A nanobody against the helix and strand site of a DUF1488 protein

A tyrosine projected from a helix of the target, a DUF1488 family protein from an unclassified Burkholderia, offering a broad aromatic ring between acidic neighbours. That helix, together with nearby strands and a short loop, formed the site for a nanobody of 121 residues. Every structure described here, and every gain, loss or absence of effect, was estimated by computation rather than measured.

Target sequence: MDRSSLVWAGVPHSSDGVVFQIQVGRGLQRFHIPRSILERAFDLERLASDARQIECFYEHLAPILAVARKARSIAKADTVSLKVADFVRTGSAWTGQDSWVVTR

Starting nanobody, numbered sequentially along the chain: QVQLVESGGGLVQAGGSLRLSCAASGFTFSSAVMHWYRQAPGKEREWVAAIIIISGSTHYADSVKGRFTISRDNAKNTVYLQMNSLKPEDTAVYYCNVQKDIRSLSGDGYWGQGTQVTVSA

Here is the predicted structure of the unmutated complex.
Amino acid sequence: MDRSSLVWAGVPHSSDGVVFQIQVGRGLQRFHIPRSILERAFDLERLASDARQIECFYEHLAPILAVARKARSIAKADTVSLKVADFVRTGSAWTGQDSWVVTR
Amino acid sequence: QVQLVESGGGLVQAGGSLRLSCAASGFTFSSAVMHWYRQAPGKEREWVAAIIIISGSTHYADSVKGRFTISRDNAKNTVYLQMNSLKPEDTAVYYCNVQKDIRSLSGDGYWGQGTQVTVSA
């Protein structure tokens, strides 16, 4: 993880994944990683609690932040929602978890 | 009223160790996520470690993984940062931060006043 990265993370009232903010240079950018991505990309169990969602987010923080930075360079939005395809394009090898194969 | 009081900072030689404490009050400790951040002179504040109090799950920035350990003492409402194999690059003011509720999207959290850690070459 670089030194100008995660500022905060939280689970929205909808319980749909994690909303987080990162520092990019001098700016701040807010992101949303949907529950479906945590389930499909990072083995989060179905119907996981909010606590489990935030744990899963932190467990996989490095690949999530890498994808978020790339998505920011493409999108113009107050909150950038990450998509499953964003993780397929970066490859599960970034996580160091060779067993992760969501695209298959 | 949320209060976070950091302590344990100081001057230490490279390769040395230091243990920071963050005593917390004014919120339900068990439902919180506690963090350590640091800010070196002329640099932006960076995240160092987090502990999800209810589960005890711990998470670290790559730059400190294997050297730093975040832990808790629920009886004392206190979080610790054990810093081993310290490097001059670890020199910073270290801040404790709490997010009282993982469902808060305010992004504010609550911050301590910080404790200085200086690692001499």

The tyrosine, Tyr58, initially lay against the binder's framework Trp47 and CDR2 residues Ala50 and His59, while the rest of the CDR2 contacts centred on the target's Glu55. CDR3 reached the target's stretch from Trp8 to His13 and its helical Asp50. Each variant was made from the working design, the best so far, and compared with it.

His59→Tyr + Arg103→Ile came out behind in the prediction. In CDR2, His59 had rested on the target's Tyr58 and Glu59; in CDR3, Arg103 had formed a salt bridge with the target's Asp50 and a hydrogen bond to its His13 backbone. Isoleucine can make neither side-chain bond, but the variant could not be placed reliably, leaving the cause uncertain.

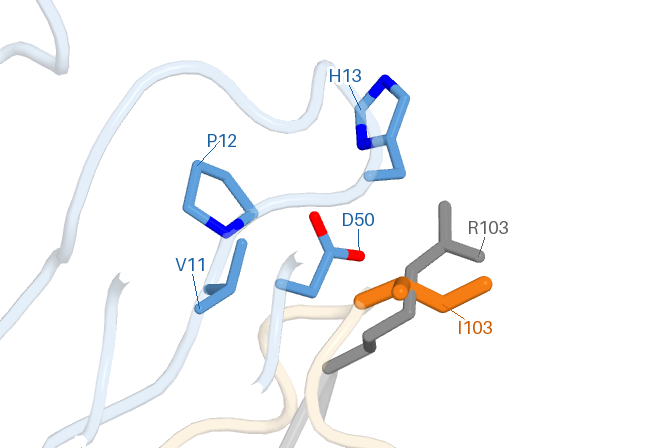
Arg103→Ile near the target's Val11, Pro12, His13 and Asp50, with the old side chain gray, the new one orange and target residues blue. Here and below, any dashes link polar atoms that lie close in one sampled model; the text follows the consensus of the predictions, so the two can differ.

Ile53→Ser + His59→Ala, both in CDR2, outperformed the starting design in silico and became the working design. Position 53 had no lasting target contact before or after. Ala59 still touched the target's Tyr58 but no longer its Glu59, and the binder's Trp47 gained contact with the target's Leu6. A smaller residue may have let the surfaces settle together, although neither mutation was tested alone.

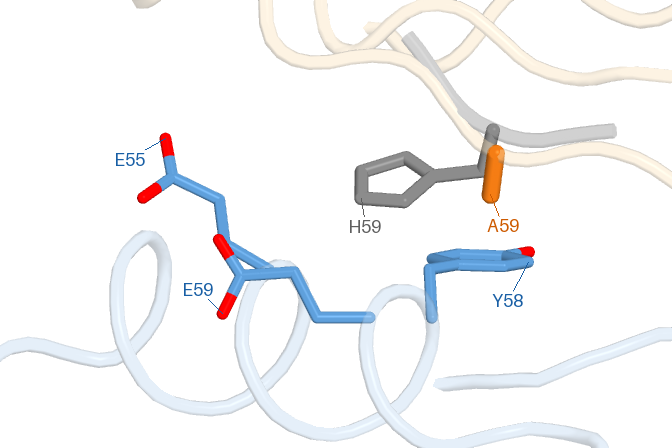
His59→Ala beside the target's Glu55, Tyr58 and Glu59.

Ala50→Pro was expected to be a weaker binder. Both residues packed against the target's Tyr58, but other contacts shifted. The binder's Ile54 and Ser55 gained contacts with the target's Glu55, while Ala59 left the tyrosine and framework Glu44 lost a hydrogen bond to the target's Gln23. Proline's constrained backbone may have distorted the base of CDR2.

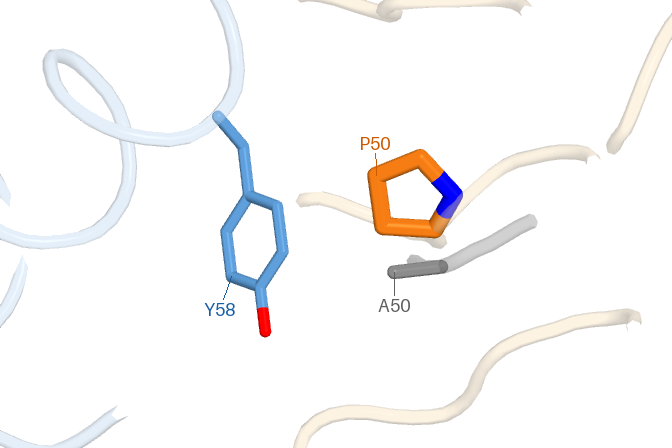
Ala50→Pro against the target's Tyr58.

Ile52→Lys + Ser55→Asn fell far behind in the prediction, with no dependable binding orientation. These CDR2 positions had supplied nonpolar packing against the target's Glu55 and Tyr58, and a hydrogen bond to Glu55, respectively. A lysine might seem suited to an acidic helix, but burying its charge beside the ring could have been costly, as could enlarging the serine.

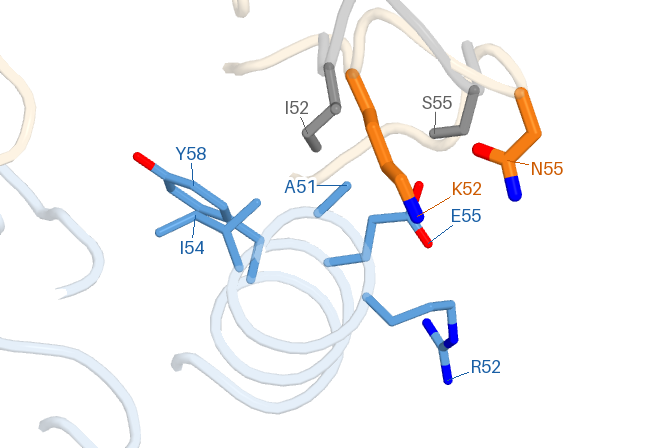
Ile52→Lys + Ser55→Asn, laid onto the earlier pose, near the target's Ile54, Glu55 and Tyr58.

With Arg103→His + Ser106→Asp in CDR3, the design came out ahead in the prediction, and both mutations were retained. Arginine's salt bridge to the target's Asp50 gave way to a histidine that hydrogen-bonded to the same residue and nestled against it, Val11 and His13. Asp106 only brushed the target's Trp8, where serine had made no consistent contact. The compact ring plausibly fitted this recess better, though the aspartate may also have contributed.

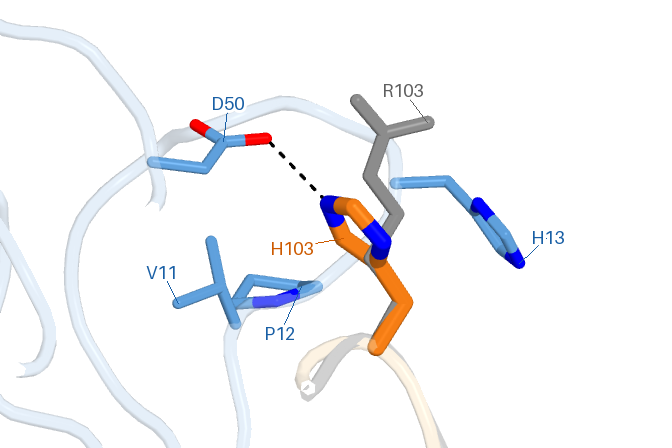
Arg103→His among the target's Val11, Pro12, His13 and Asp50.

Val33→Phe + Leu105→Phe underperformed in silico. In CDR1, position 33 exchanged contact with the target's Tyr58 for contact with its Ile54. In CDR3, Phe105 covered the same target patch as leucine (Trp8, Gly10, Pro12 and Val19) and added Val11. The binder's Ser57, however, lost its hydrogen bond to the target's Glu55, suggesting that the extra bulk disturbed the fit.

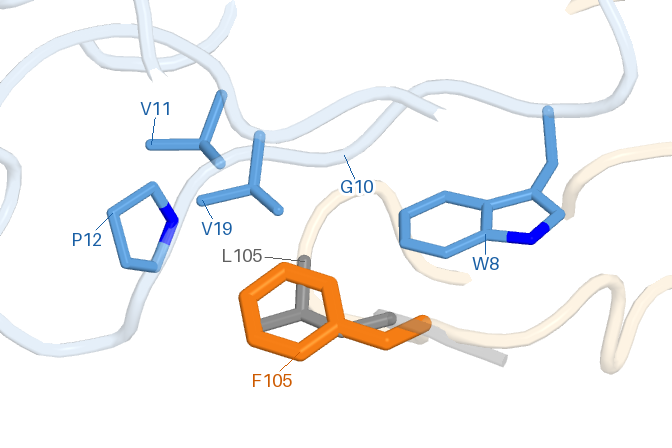
Leu105→Phe over the target's Trp8, Gly10, Val11, Pro12 and Val19.

Gln99→Leu + His103→Arg was expected to be a much weaker binder. Gln99 in CDR3 had hydrogen-bonded to the backbone of the target's Ala9, which leucine, lacking a polar group, merely grazed. The restored arginine made only glancing contact with the target's Val11, Pro12 and Asp50. The binder's His35 switched from packing against the target's Tyr58 to hydrogen bonding with it, apparently too little to offset the CDR3 losses.

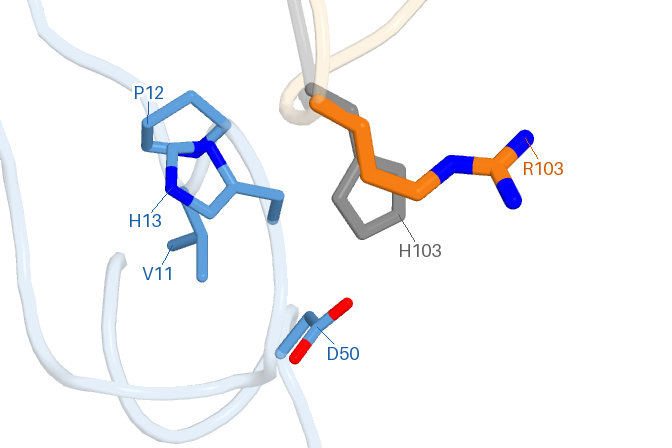
His103→Arg near the target's Val11, Pro12, His13 and Asp50.

His103→Arg + Ser104→Asp likewise underperformed by a wide margin in silico. Arginine again gave up the histidine's packing and hydrogen bond, scarcely reaching the target's Val11 and Asp50. Ser104 had lightly touched the target's Ala9 and Gly10, whereas aspartate found no stable partner. Both mutations thus appeared to loosen CDR3.

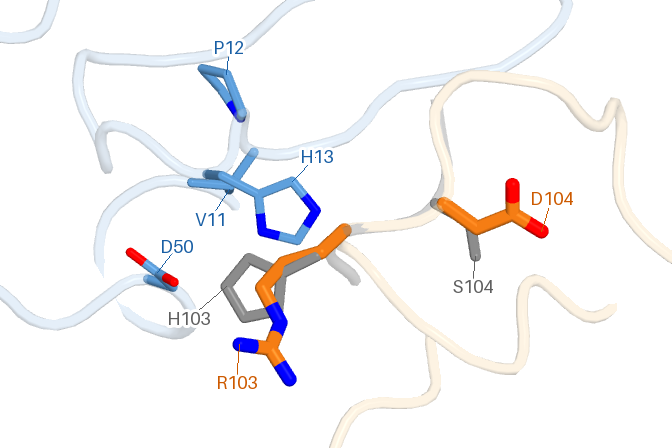
His103→Arg + Ser104→Asp near the target's Val11, Pro12, His13 and Asp50.

Ser57→Asp + Ser104→Arg came out far behind in the prediction, and the nanobody adopted a different pose. Ser57 in CDR2 had hydrogen-bonded to the target's Glu55; aspartate, probably repelled by the acidic helix, held no contact. Arg104 made a backbone hydrogen bond with the target's Arg30, but this belonged to the new orientation and did not reinforce the original one.

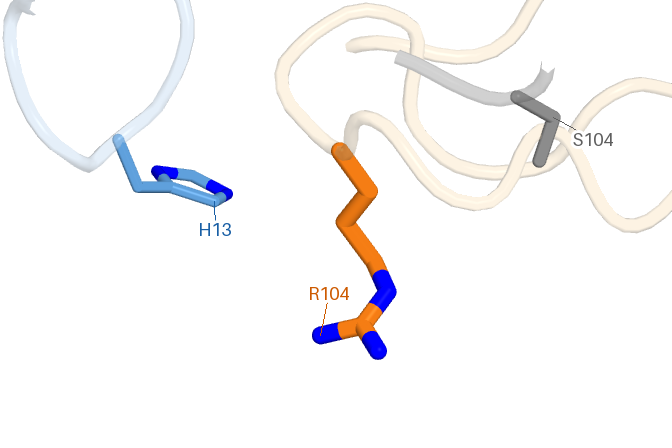
Ser104→Arg, with the old binder laid onto the new pose and the target's His13 drawn.

For Ser57→Asn + Ile102→Trp, the expectation was a far weaker binder, and no credible pose emerged. Ile102 in CDR3 had paired its backbone with the target's Val11 and tucked its side chain against Asp50 and Ile54 of the helix. Tryptophan may have been too large for that space, though replacing Ser57 also put the bond to the target's Glu55 at risk.

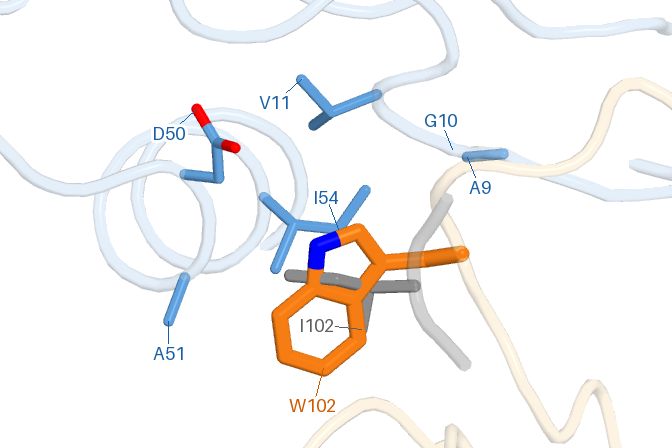
Ile102→Trp near the target's Val11, Asp50, Ala51 and Ile54.

Ile102→Leu + His103→Arg also ended far behind in the prediction. Leucine preserved the backbone bond and helix packing, adding the target's Ala51. Arginine formed a salt bridge with the target's Asp50 but lacked histidine's packing against Val11 and His13. Every return to arginine had fared badly, which pointed to a preference for histidine, although a second mutation was always present.

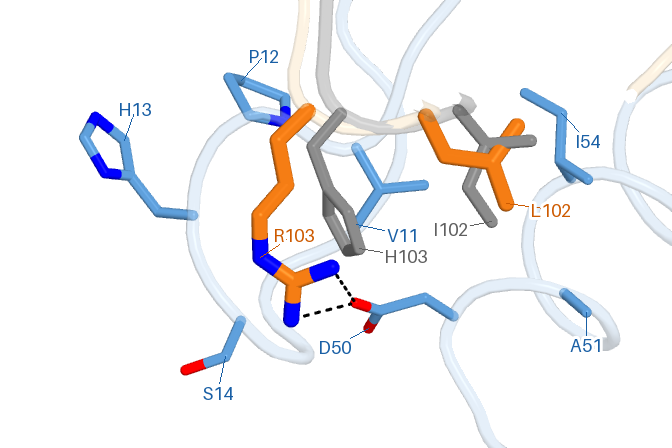
Ile102→Leu + His103→Arg between the target's Val11 to Ser14 and its Asp50, Ala51 and Ile54.

Ile52→Met, on its own, outperformed the working design in silico and was carried forward. Methionine kept the packing against the target's Glu55 and Tyr58. The binder's Val33 now touched that glutamate, and Ser53 bonded to it through backbone and side chain, while Ser57 lost its bond there and Ala59 left the tyrosine. A flexible, unbranched and still nonpolar side chain seemed to let CDR2 reseat on the helix.

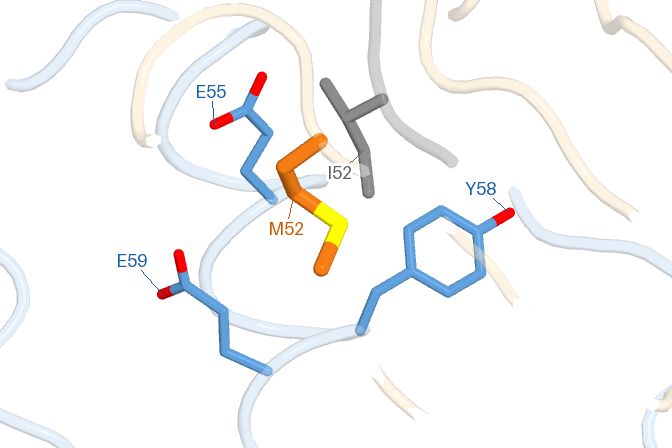
Ile52→Met against the target's Glu55, Tyr58 and Glu59.

Ser31→Lys + Ser53→Ala was expected to be a stronger binder and became the working design. Position 31 in CDR1 stayed clear of the target. Ala53 lost serine's side-chain bond to the target's Glu55 but kept the backbone one, and the binder's Trp47 gained a backbone hydrogen bond with the target's Ser5. The contacts at the mutated positions did not explain the gain.

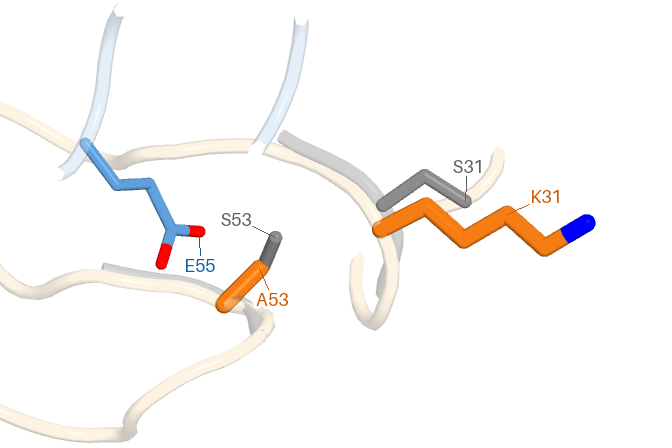
Ser53→Ala + Ser31→Lys, with the target's Glu55.

Ala53→Ser + Gly107→Leu came out behind in the prediction. Serine regained its side-chain bond to the target's Glu55, and Leu107 in CDR3 leaned on the target's Trp8, which glycine had hardly reached. The binder's Trp47 and Ala59 replaced Val33 on the target's Tyr58, while framework contacts with the target's Gln23 and Ser5 disappeared. The local gains may have cost the fit elsewhere.

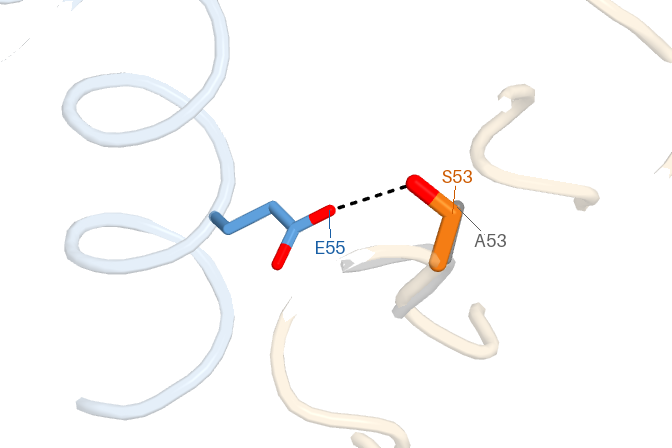
Ala53→Ser beside the target's Glu55.

In silico, Ser57→Arg + Ile102→Phe underperformed the working design. Ser57, by then hydrogen-bonded to the target's Glu59, gave way to an arginine that formed a salt bridge there but also approached the like charge of the target's Arg52. Phe102 retained isoleucine's contacts and added packing on the target's Val11, yet the binder's His103 stopped packing against the target's Asp50. Repulsion, crowding or both could have been responsible.

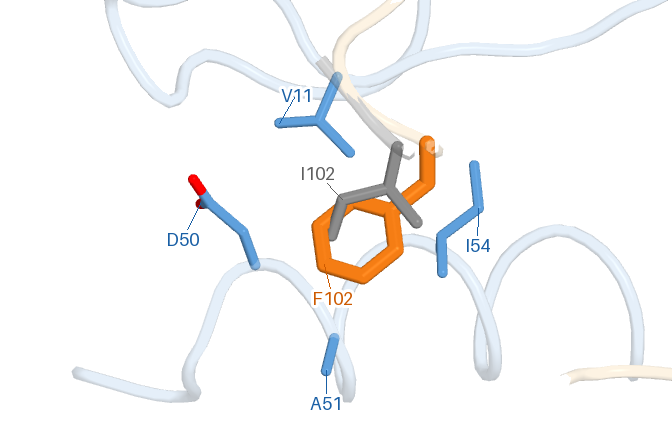
Ile102→Phe among the target's Val11, Asp50, Ala51 and Ile54.

Val33→Lys + Gln99→Glu was expected to be a much weaker binder and could not be positioned with confidence. Val33 had lain against the target's Glu55 and Tyr58, and Gln99 had bonded to its Ala9 backbone. Both mutations put charge into close contacts, and glutamate lacks the amide hydrogens that probably served that bond.

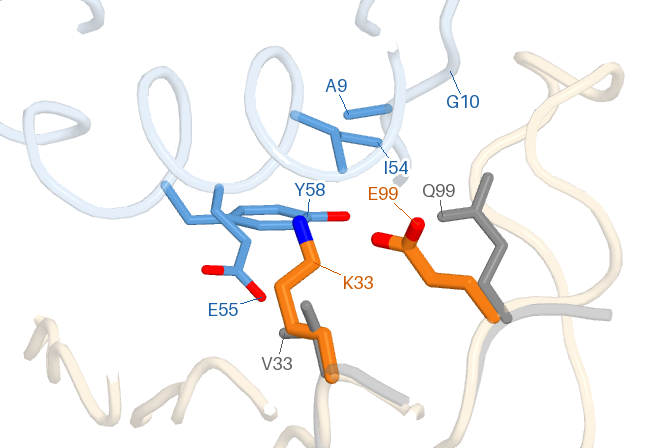
Val33→Lys + Gln99→Glu, laid onto the earlier pose, near the target's Ala9, Glu55 and Tyr58.

Ser55→Phe + Leu105→His trailed far behind in the prediction, again without a trustworthy pose. Ser55 had hydrogen-bonded to the target's Glu55 and Glu59, which a phenyl ring cannot do. Histidine would have brought polarity to the largely nonpolar target patch under Leu105. Either mutation might have unseated the binder.

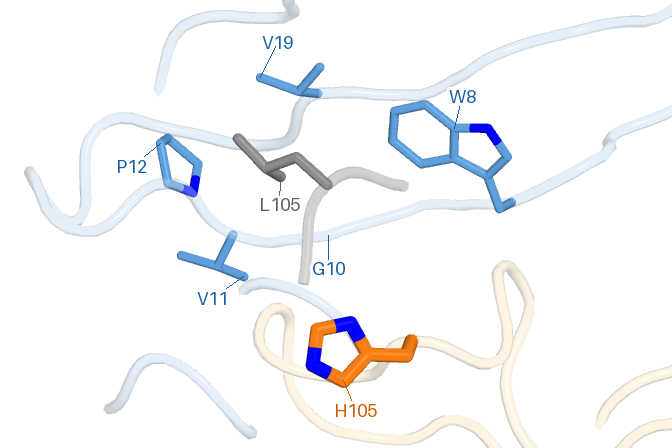
Leu105→His, laid onto the earlier pose, over the target's Trp8, Gly10, Val11, Pro12 and Val19.

The best design overall was therefore the one completed by Ser31→Lys + Ser53→Ala. Relative to the start it carried Ser31→Lys + Ile52→Met + Ile53→Ala + His59→Ala + Arg103→His + Ser106→Asp, came out far ahead in the prediction, and had a confidently modelled interface.

Final sequence: QVQLVESGGGLVQAGGSLRLSCAASGFTFSKAVMHWYRQAPGKEREWVAAIMAISGSTAYADSVKGRFTISRDNAKNTVYLQMNSLKPEDTAVYYCNVQKDIHSLDGDGYWGQGTQVTVSA

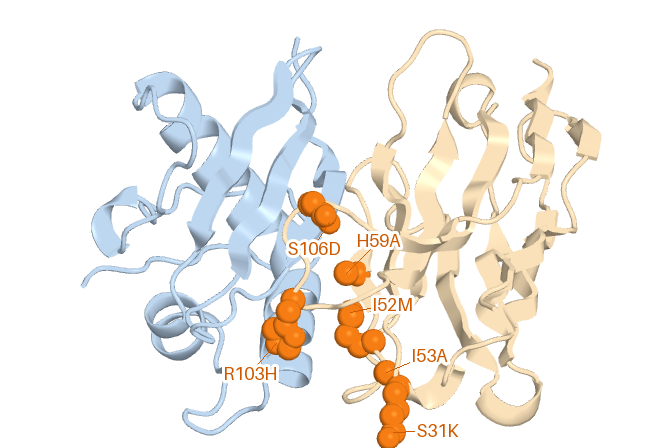
The whole final complex, with the target pale blue, the binder pale orange and side chains that differ from the start as orange spheres.

On the target's helix, the predictions favored nonpolar residues of modest size against Tyr58, with methionine at binder position 52 and valine at 33, and small residues at 50, 53 and 59. The target's Glu55 and Glu59 were best met by the CDR2 backbone and serines at 55 and 57. In CDR3, they favored Gln99 bonding to the target's Ala9 backbone, Ile102 wedged between its loop and helix, His103 beside its Asp50 and His13, and Leu105 on the patch around its Trp8. Framework Tyr37 and Trp47 held the target's first strand.

The predictions disfavored proline at 50, arginine in place of His103, and variants with aromatic bulk at 33, 55, 102 or 105 or new charges at 33, 52, 57, 99 or 104. Most of these mutations were tested in pairs, so individual blame remained uncertain. Overall, a close fit that preserved the backbone hydrogen bonds was favored over an added salt bridge or a larger side chain.